Biochemist: The target is a DUF5348 domain-containing protein from Bacillaceae, possibly just one domain of it.

Target sequence: MEYGYMIWSPFDEQWVVRVDQDTHVMQFSMPFDLRIHGHFYEVNLWKDSVWHVFLGGVRFNLSCSEVYRIRLDESTLFFPDIPDENLPF

Starting minibinder: LREQLMRLIEALRSNDLDAEEFERAFREFMEEFIEWFKEYAKSEDDPRVVRRVLNKALEKMHRMFIDAMGDNEELKEIYRRIMREYVKRLQ

Here is the predicted structure of the unmutated complex.
């Protein structure tokens, strides 16, 4: 488990997580733990018109002006580049 | 799987599906996708590759579905609910 800060990157138009001295791009549907009021909640990253998560089934919209404390599995941070032709569609 | 996806997308763009028809067709597609993914995961030894393929596939279909539904908020809510159910199953 790695602890980090999830920050909106206006330049990349993406959420990123800073872990120690490294920055990683957050991915759609990626699981992580979001800290709210001292407690971590297991969530996934969603987007349609607004970036959001679900806290126990309740929609929680993410604010691009906020910095969120998160926790995630280190294995979710490092991905090989996969060509689109390897996808089933 | 690709053909099934493209038929569903075309039906959405043509406004050929009501809410019940969309839910049934989308669930059928997601069940086929999960079966494909289970077989793929058996063939690939690197769990980071498996996870990356899953995330890229989910992002690609998400963009296609959201685009295809346009301003149809009813179908989008059905899509979002079902997508969350399946993503939890894939965890």
């Amino acid at each position: 488990m790695e602890y980090g800060y999830m920050i909106w990157s206006p330049f990349d138009e993406q959420w990123v997580v800073r872990v120690d001295q490294d920055t990683h791009v957050m991915q759609f549907s990626m699981p992580f733990d979001l800290r709210i009021h001292g407690h971590f909640y297991e969530v996934n990253l969603w987007k349609d018109s607004v970036w959001h998560v679900f806290l126990g089934g309740v929609r929680f919209n993410l604010s691009c002006s906020e910095v969120y404390r998160i926790r995630l599995d280190e294995s979710t941070l490092f991905f090989p580049d996969i060509p689109d032709e390897n996808l089933p569609f | 799987l690709r053909e099934q996806l493209m038929r569903l997308i075309e039906a959405l763009r043509s406004n050929d599906l009501d809410a019940e028809e969309f839910e049934r067709a989308f669930r059928e597609f997601m069940e086929e996708f999960i079966e494909w993914f289970k077989e793929y995961a058996k063939s690939e030894d690197d769990p980071r590759v498996v996870r990356r393929v899953l995330n890229k596939a989910l992002e690609k279909m998400h963009r296609m579905f959201i685009d295809a539904m346009g301003d149809n908020e009813e179908l989008k809510e059905i899509y979002r609910r079902i997508m969350r159910e399946y993503v939890k199953r894939l965890q």

Structural biologist: Structures and outcomes here are all computed, with each effect judged from a modelled interface and nothing measured in a lab.

Biochemist: The first round is L5I+W36F+V49M+I66Y. What do those binder residues touch?

Structural biologist: Leu5 meets the target's Phe89, Trp36 its Pro88 and Val49 its Ile82, while Ile66 grazes its Asp48. The set is expected to hurt. The variant has no reliable placement on the target, and no single substitution can be blamed.

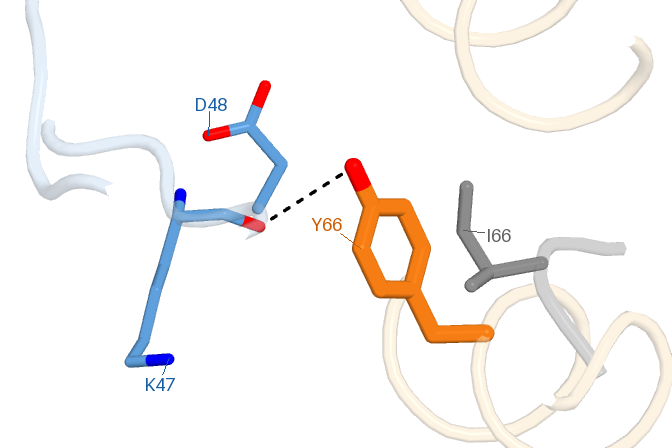
I66Y beside target Lys47 and Asp48, with the old side chain in gray, the new one in orange and target residues in blue. These views use one predicted model apiece and draw its polar contacts as dashes; only those that persist from model to model count as bonds in the text.

Biochemist: What about A57S?

Structural biologist: Ala57, in the binder's third helix, rests against target Phe89. Predicted binding is stronger with serine, so this becomes the working design. Ser57 keeps that contact, and binder His62 gains a hydrogen bond to target Asp48. Serine makes no hydrogen bond to the target itself, so the benefit may be indirect.

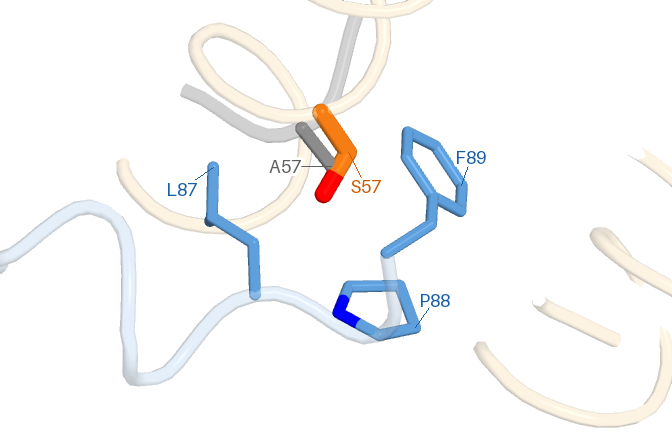
A57S with target Leu87, Pro88 and Phe89.

Biochemist: And E59Q, two residues along?

Structural biologist: Binder Glu59 lies against target Phe28. Swapping its acid for an amide is expected to reduce affinity, and the complex becomes uncertain. The shapes are similar, so charge may matter, although Glu59 shows no salt bridge to the target.

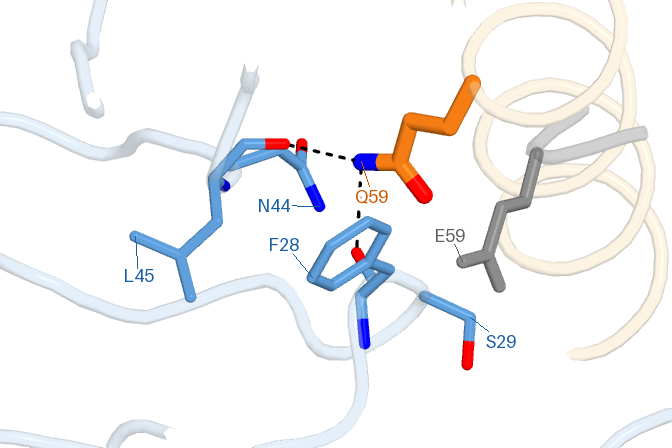
E59Q with target Phe28, Ser29, Asn44 and Leu45.

Biochemist: How does R2Y+E59K+I66Q+R84H fare?

Structural biologist: Arg2 touches the target's Phe89, Glu59 its Phe28, and Arg84 its Trp46 and Phe54; Ile66 just brushes its Asp48. Predicted binding is far weaker, with no dependable arrangement to inspect. Reversing the charge at 59 is one suspect among several.

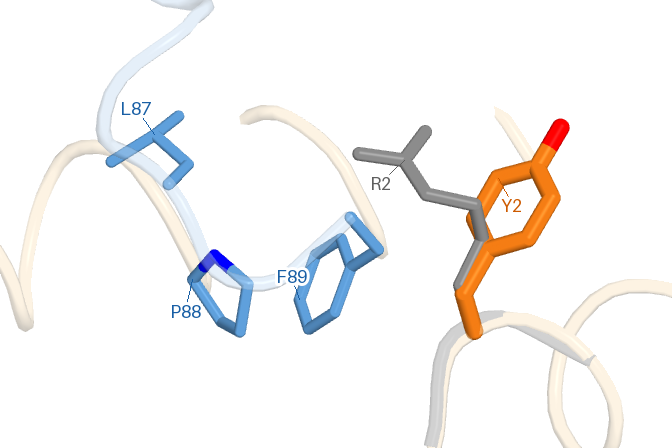
R2Y, with the variant overlaid on the earlier design's pose, near target Leu87, Pro88 and Phe89.

Biochemist: What happens with F29L?

Structural biologist: Phe29, in the binder's second helix, contacts target Phe89. Leucine is expected to hurt, leaving the binder's position unresolved. Perhaps the smaller side chain underfills the space around that target ring.

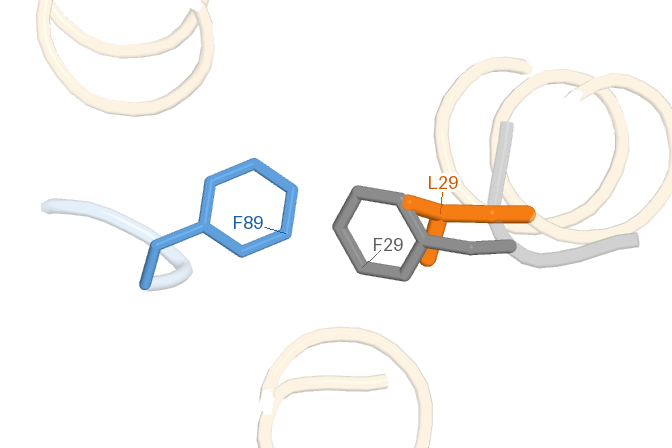
F29L next to target Phe89.

Biochemist: R80F trades a charge for a ring. What does the arginine do?

Structural biologist: From the fourth helix, it forms a salt bridge with target Asp48 but sits near the like charge of target Arg59. Phenylalanine is expected to enhance affinity and is carried forward. It nestles among the target's Trp46, Asp48, His52 and Phe54. Binder Lys76 now pairs with Asp48, though His62 loses its hydrogen bond there. A ring probably suits this aromatic patch while removing the repulsion.

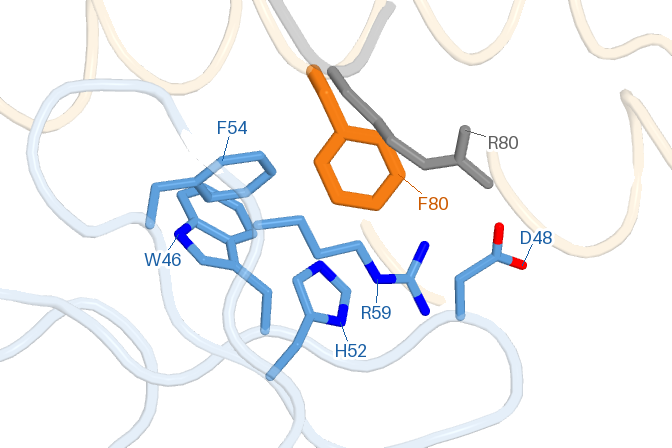
R80F among target Trp46, Asp48, His52, Phe54 and Arg59.

Biochemist: What of R48Y?

Structural biologist: Binder Arg48 only skims the target's loop at Phe78, Phe79 and Pro80. Predicted binding is about the same, so arginine stays. Tyrosine reaches target Ser75 and Pro80, but binder Asn55 loses its hydrogen bond to target Ser29, possibly cancelling the gain.

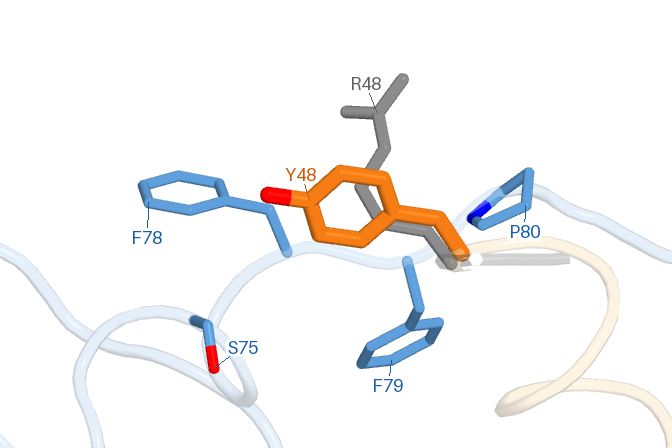
R48Y with target Ser75, Phe78, Phe79 and Pro80.

Biochemist: And R52Y, a helical turn away?

Structural biologist: Arg52 hydrogen-bonds to the target's Gln27 and leans on its Phe79 and Ile82. This substitution is expected to reduce affinity. Tyrosine touches all of those plus Pro80, but without the hydrogen bond. Binder Lys56 also loses its bond to the target's Ile82 backbone and its salt bridge with Asp84. The rigid ring may nudge the loop aside.

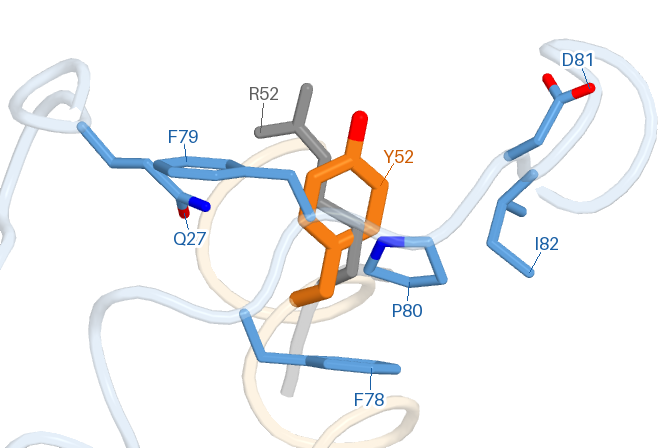
R52Y with target Gln27 and the stretch from Phe78 to Ile82.

Biochemist: Next comes N55I+S57I+E59D+M61E, all in the third helix.

Structural biologist: Asn55 hydrogen-bonds to the target's Ser29 and touches its Met30, Glu59 meets its Phe28, and Ser57 and Met61 adjoin its Phe89. Together they give weaker predicted binding. Ile55 hardly reaches the target, whereas the others keep their partners and Ile57 adds target Pro88. The lost hydrogen bond or a charge beside Phe89 could be responsible.

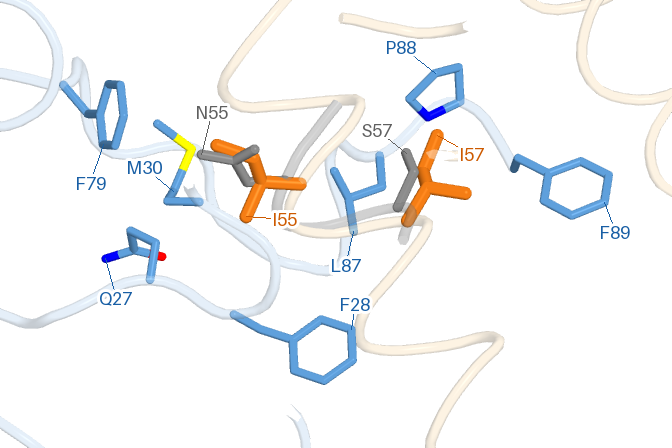
N55I and S57I with target Gln27, Phe28, Met30, Phe79 and Leu87 to Phe89.

Biochemist: What does K56V do?

Structural biologist: Lys56 bonds to the target's Ile82 backbone, pairs with its Asp84 and lies along its Leu87. Valine is expected to hurt. Only the Leu87 contact survives, presumably because a short, nonpolar side chain cannot replace lysine's reach or charge.

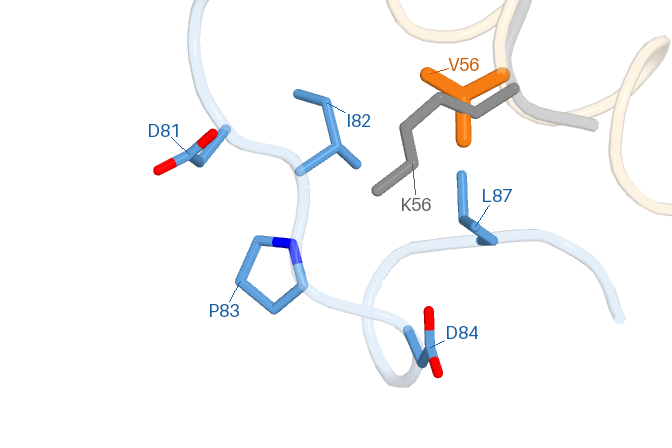
K56V with target Asp81 to Asp84 and Leu87.

Biochemist: How about R51M?

Structural biologist: Binder Arg51 rests on target Met30. Predicted binding is essentially unchanged, and the substitution is left out. Methionine keeps Met30 and adds target Phe79, while binder Val49 slips off target Pro80. A long side chain seems sufficient here, charged or not.

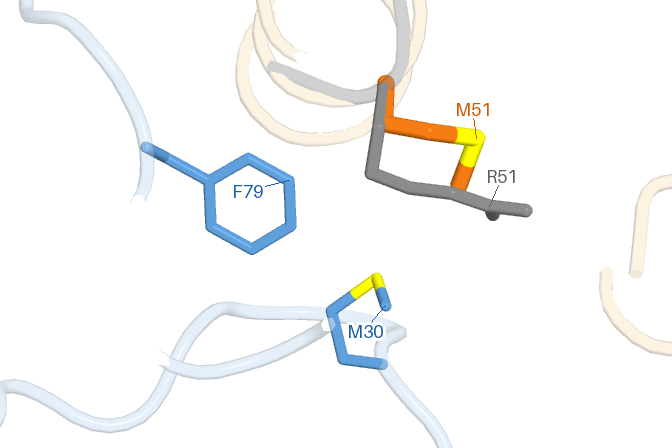
R51M with target Met30 and Phe79.

Biochemist: Then there is F29Y+N55D+E59S+R84K.

Structural biologist: Phe29 contacts the target's Phe89, Asn55 its Ser29 and Met30, Glu59 its Phe28, and Arg84 its Trp46 and Phe54. Affinity is expected to drop sharply. No trustworthy complex emerges, and with several patches altered at once, the cause stays open.

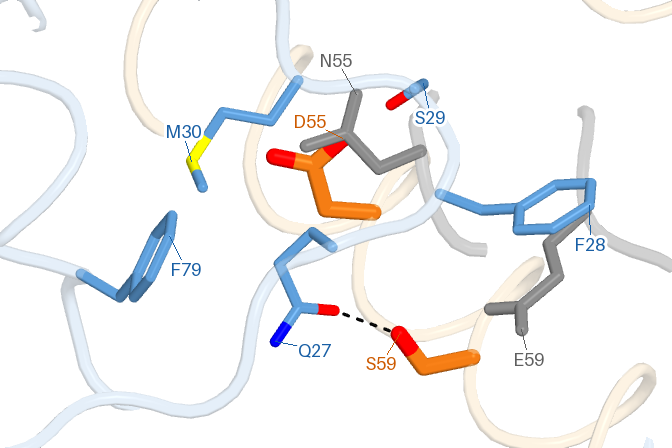
N55D and E59S with target Gln27 to Met30 and Phe79.

Biochemist: And M83Y+V87H, in the fourth helix?

Structural biologist: Both original residues press against target Trp46, and Val87 also meets target Ser29. The pair is expected to hurt badly. The binder finds no convincing position; bulkier, more polar rings may crowd the tryptophan, though neither substitution appears alone.

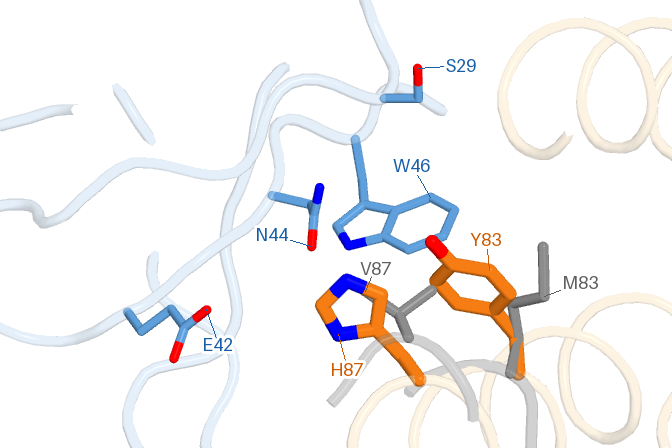
M83Y and V87H with target Ser29, Glu42, Asn44 and Trp46.

Biochemist: Where does R48K+R52S lead?

Structural biologist: Arg48 still skims target residues Phe78 to Pro80, and Arg52 engages the target's Gln27, Phe79 and Ile82. Predicted binding is stronger, and both substitutions join the working design. Lys48 hydrogen-bonds to the target's Ser75 backbone and lies along its Phe79 and Pro80. Ser52 bonds to the Pro80 backbone and keeps the Ile82 contact. The salt bridge with target Asp84 passes from binder Lys56 to Lys60. Together, the smaller side chains may let the loop settle closer.

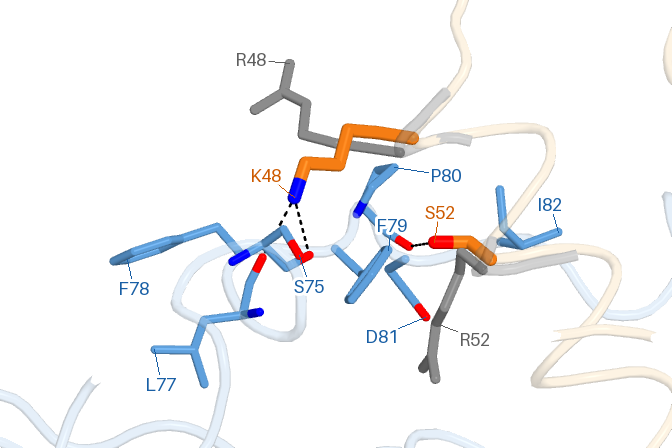
R48K and R52S with target Ser75 and Leu77 to Ile82.

Biochemist: E59Q returns in this new setting. What happens?

Structural biologist: Glu59 is still against target Phe28. This time predicted binding is much weaker. Glutamine keeps that contact, but binder Arg51 and Asn55 leave target Met30, and binder Lys60 loses its salt bridge. The acid may help position the helix, though the contacts don't show how.

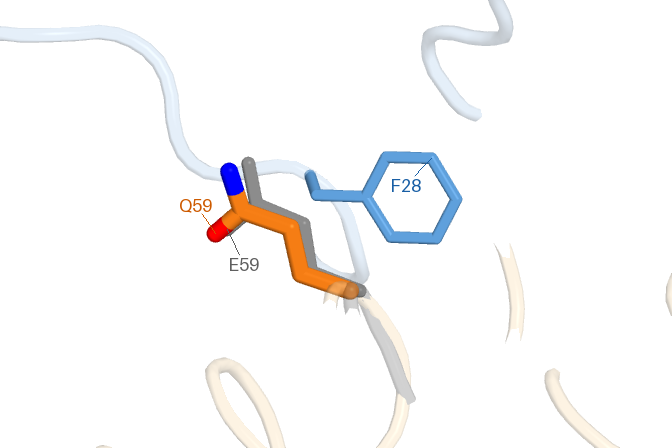
E59Q beside target Phe28.

Biochemist: What about L1I+K42R+V53Y+H62S?

Structural biologist: Leu1 touches the target's Pro88 and Phe89, Lys42 has no lasting partner there, and Val53 meets its Ile82. His62 contacts its Phe28 and Trp46 and bonds to its Lys47 backbone. The combination is expected to help, and the whole set is kept. Tyr53 spans target Ile82, Leu87 and Pro88, Ser62 retains only Phe28, and neither Ile1 nor Arg42 steadily touches the target. Tyrosine's wider coverage is a plausible explanation, but nothing isolates it.

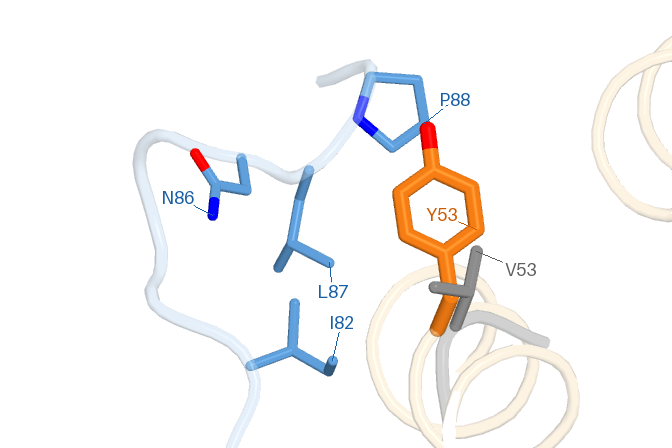
V53Y with target Ile82, Asn86, Leu87 and Pro88.

Biochemist: How does L5W+K48Q turn out?

Structural biologist: Leu5 sits against target Phe89. Lys48 now bonds to the target's backbone at Ser75, Leu77 and Phe78, and lies along its Phe79 and Pro80. The pair is expected to reduce affinity greatly. Trp5 still meets Phe89, but Gln48 only grazes the loop. Losing the backbone bonds probably matters, though tryptophan's bulk may contribute.

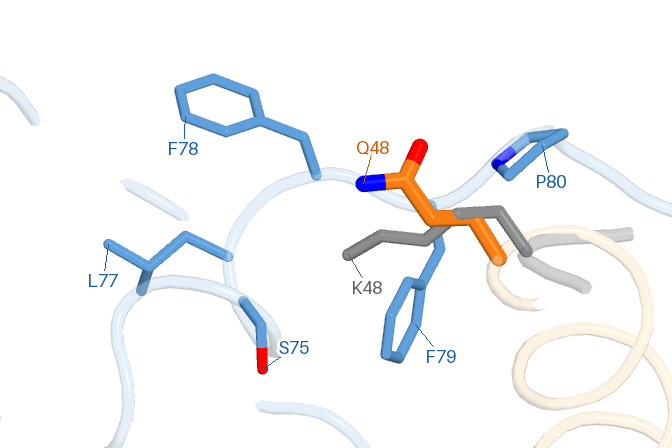
K48Q with target Ser75 and Leu77 to Pro80.

Biochemist: And K48E+S52F?

Structural biologist: Lys48 holds that same backbone, while Ser52 bonds to target Pro80 and touches target Phe79 and Ile82. Far weaker binding is predicted. Glu48 touches only Phe78, and Phe52 meets Pro80 and Ile82 without a hydrogen bond. Neither side chain can donate to backbone carbonyls, which likely explains the loss.

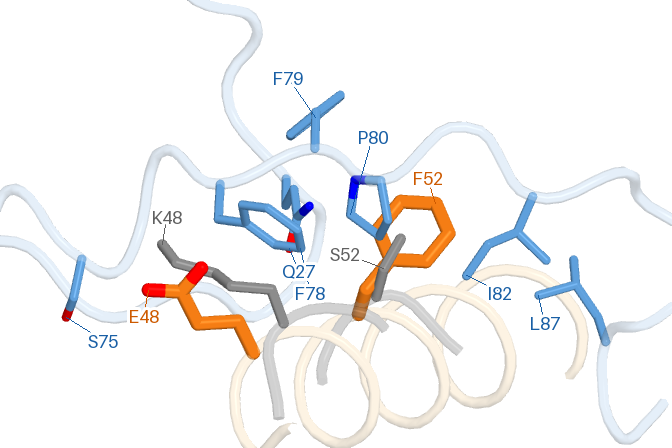
K48E and S52F with target Gln27, Ser75, Phe78 to Pro80, Ile82 and Leu87.

Biochemist: What happens with N55D+K56F+M61T+S62T?

Structural biologist: Asn55 bonds to the target's Ser29 and touches its Met30; Lys56 meets its Leu87, Met61 its Phe89 and Ser62 its Phe28. These substitutions are expected to hurt severely. The complex is too uncertain to read, so the contacts cannot explain why.

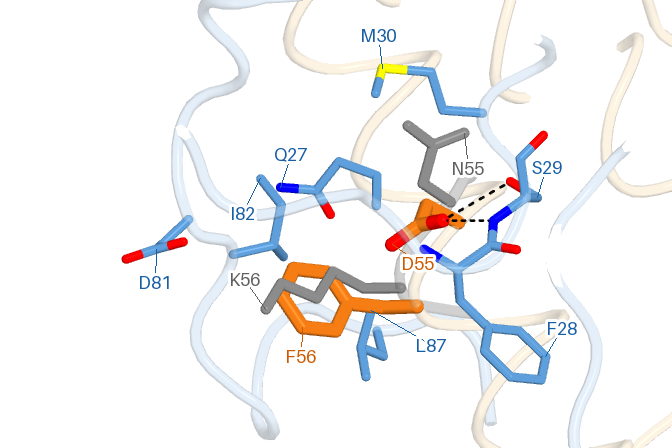
N55D and K56F with target Gln27 to Met30, Asp81, Ile82 and Leu87.

Biochemist: Which design comes out best overall?

Structural biologist: The one carrying L1I+K42R+R48K+R52S+V53Y+A57S+H62S+R80F. Its modelled interface is confident, and its predicted binding is far stronger than that of the starting design.

Final sequence: IREQLMRLIEALRSNDLDAEEFERAFREFMEEFIEWFKEYARSEDDPKVVRSYLNKSLEKMSRMFIDAMGDNEELKEIYFRIMREYVKRLQ

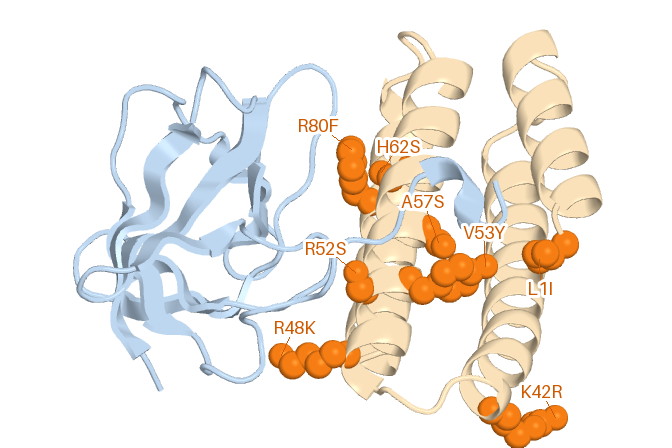
The whole final complex, with the target pale blue, the binder pale orange and side chains that differ from the start as orange spheres.

Biochemist: So what does this target want from a binder?

Structural biologist: The predictions favor a third helix that grips the target's loops. Along the stretch from target Ser75 to Ile82, they favor hydrogen-bond donors that fit against the backbone: lysine at binder position 48 and a small serine at 52. Binder Tyr53 and Lys56 meet the target's tail at Leu87, while Trp36 and Ser57 adjoin its Pro88. Binder Leu5, Phe33 and Met61 give target Phe89 nonpolar surroundings, and Lys60 bonds to its backbone. Binder Asn55 bonds to target Ser29, with Leu58 and Glu59 against target Phe28.

On the fourth helix, they favor phenylalanine at 80, facing the target's Trp46, His52 and Phe54, with binder Met83, Arg84 and Val87 also covering that tryptophan.

They argue against replacing binder Glu59, even with glutamine, against leucine at 29 or valine at 56, and against large rings at 52. With less certainty, since these come only in combinations, they also disfavor glutamine or glutamate at 48, replacing Asn55, and rings at 83 and 87.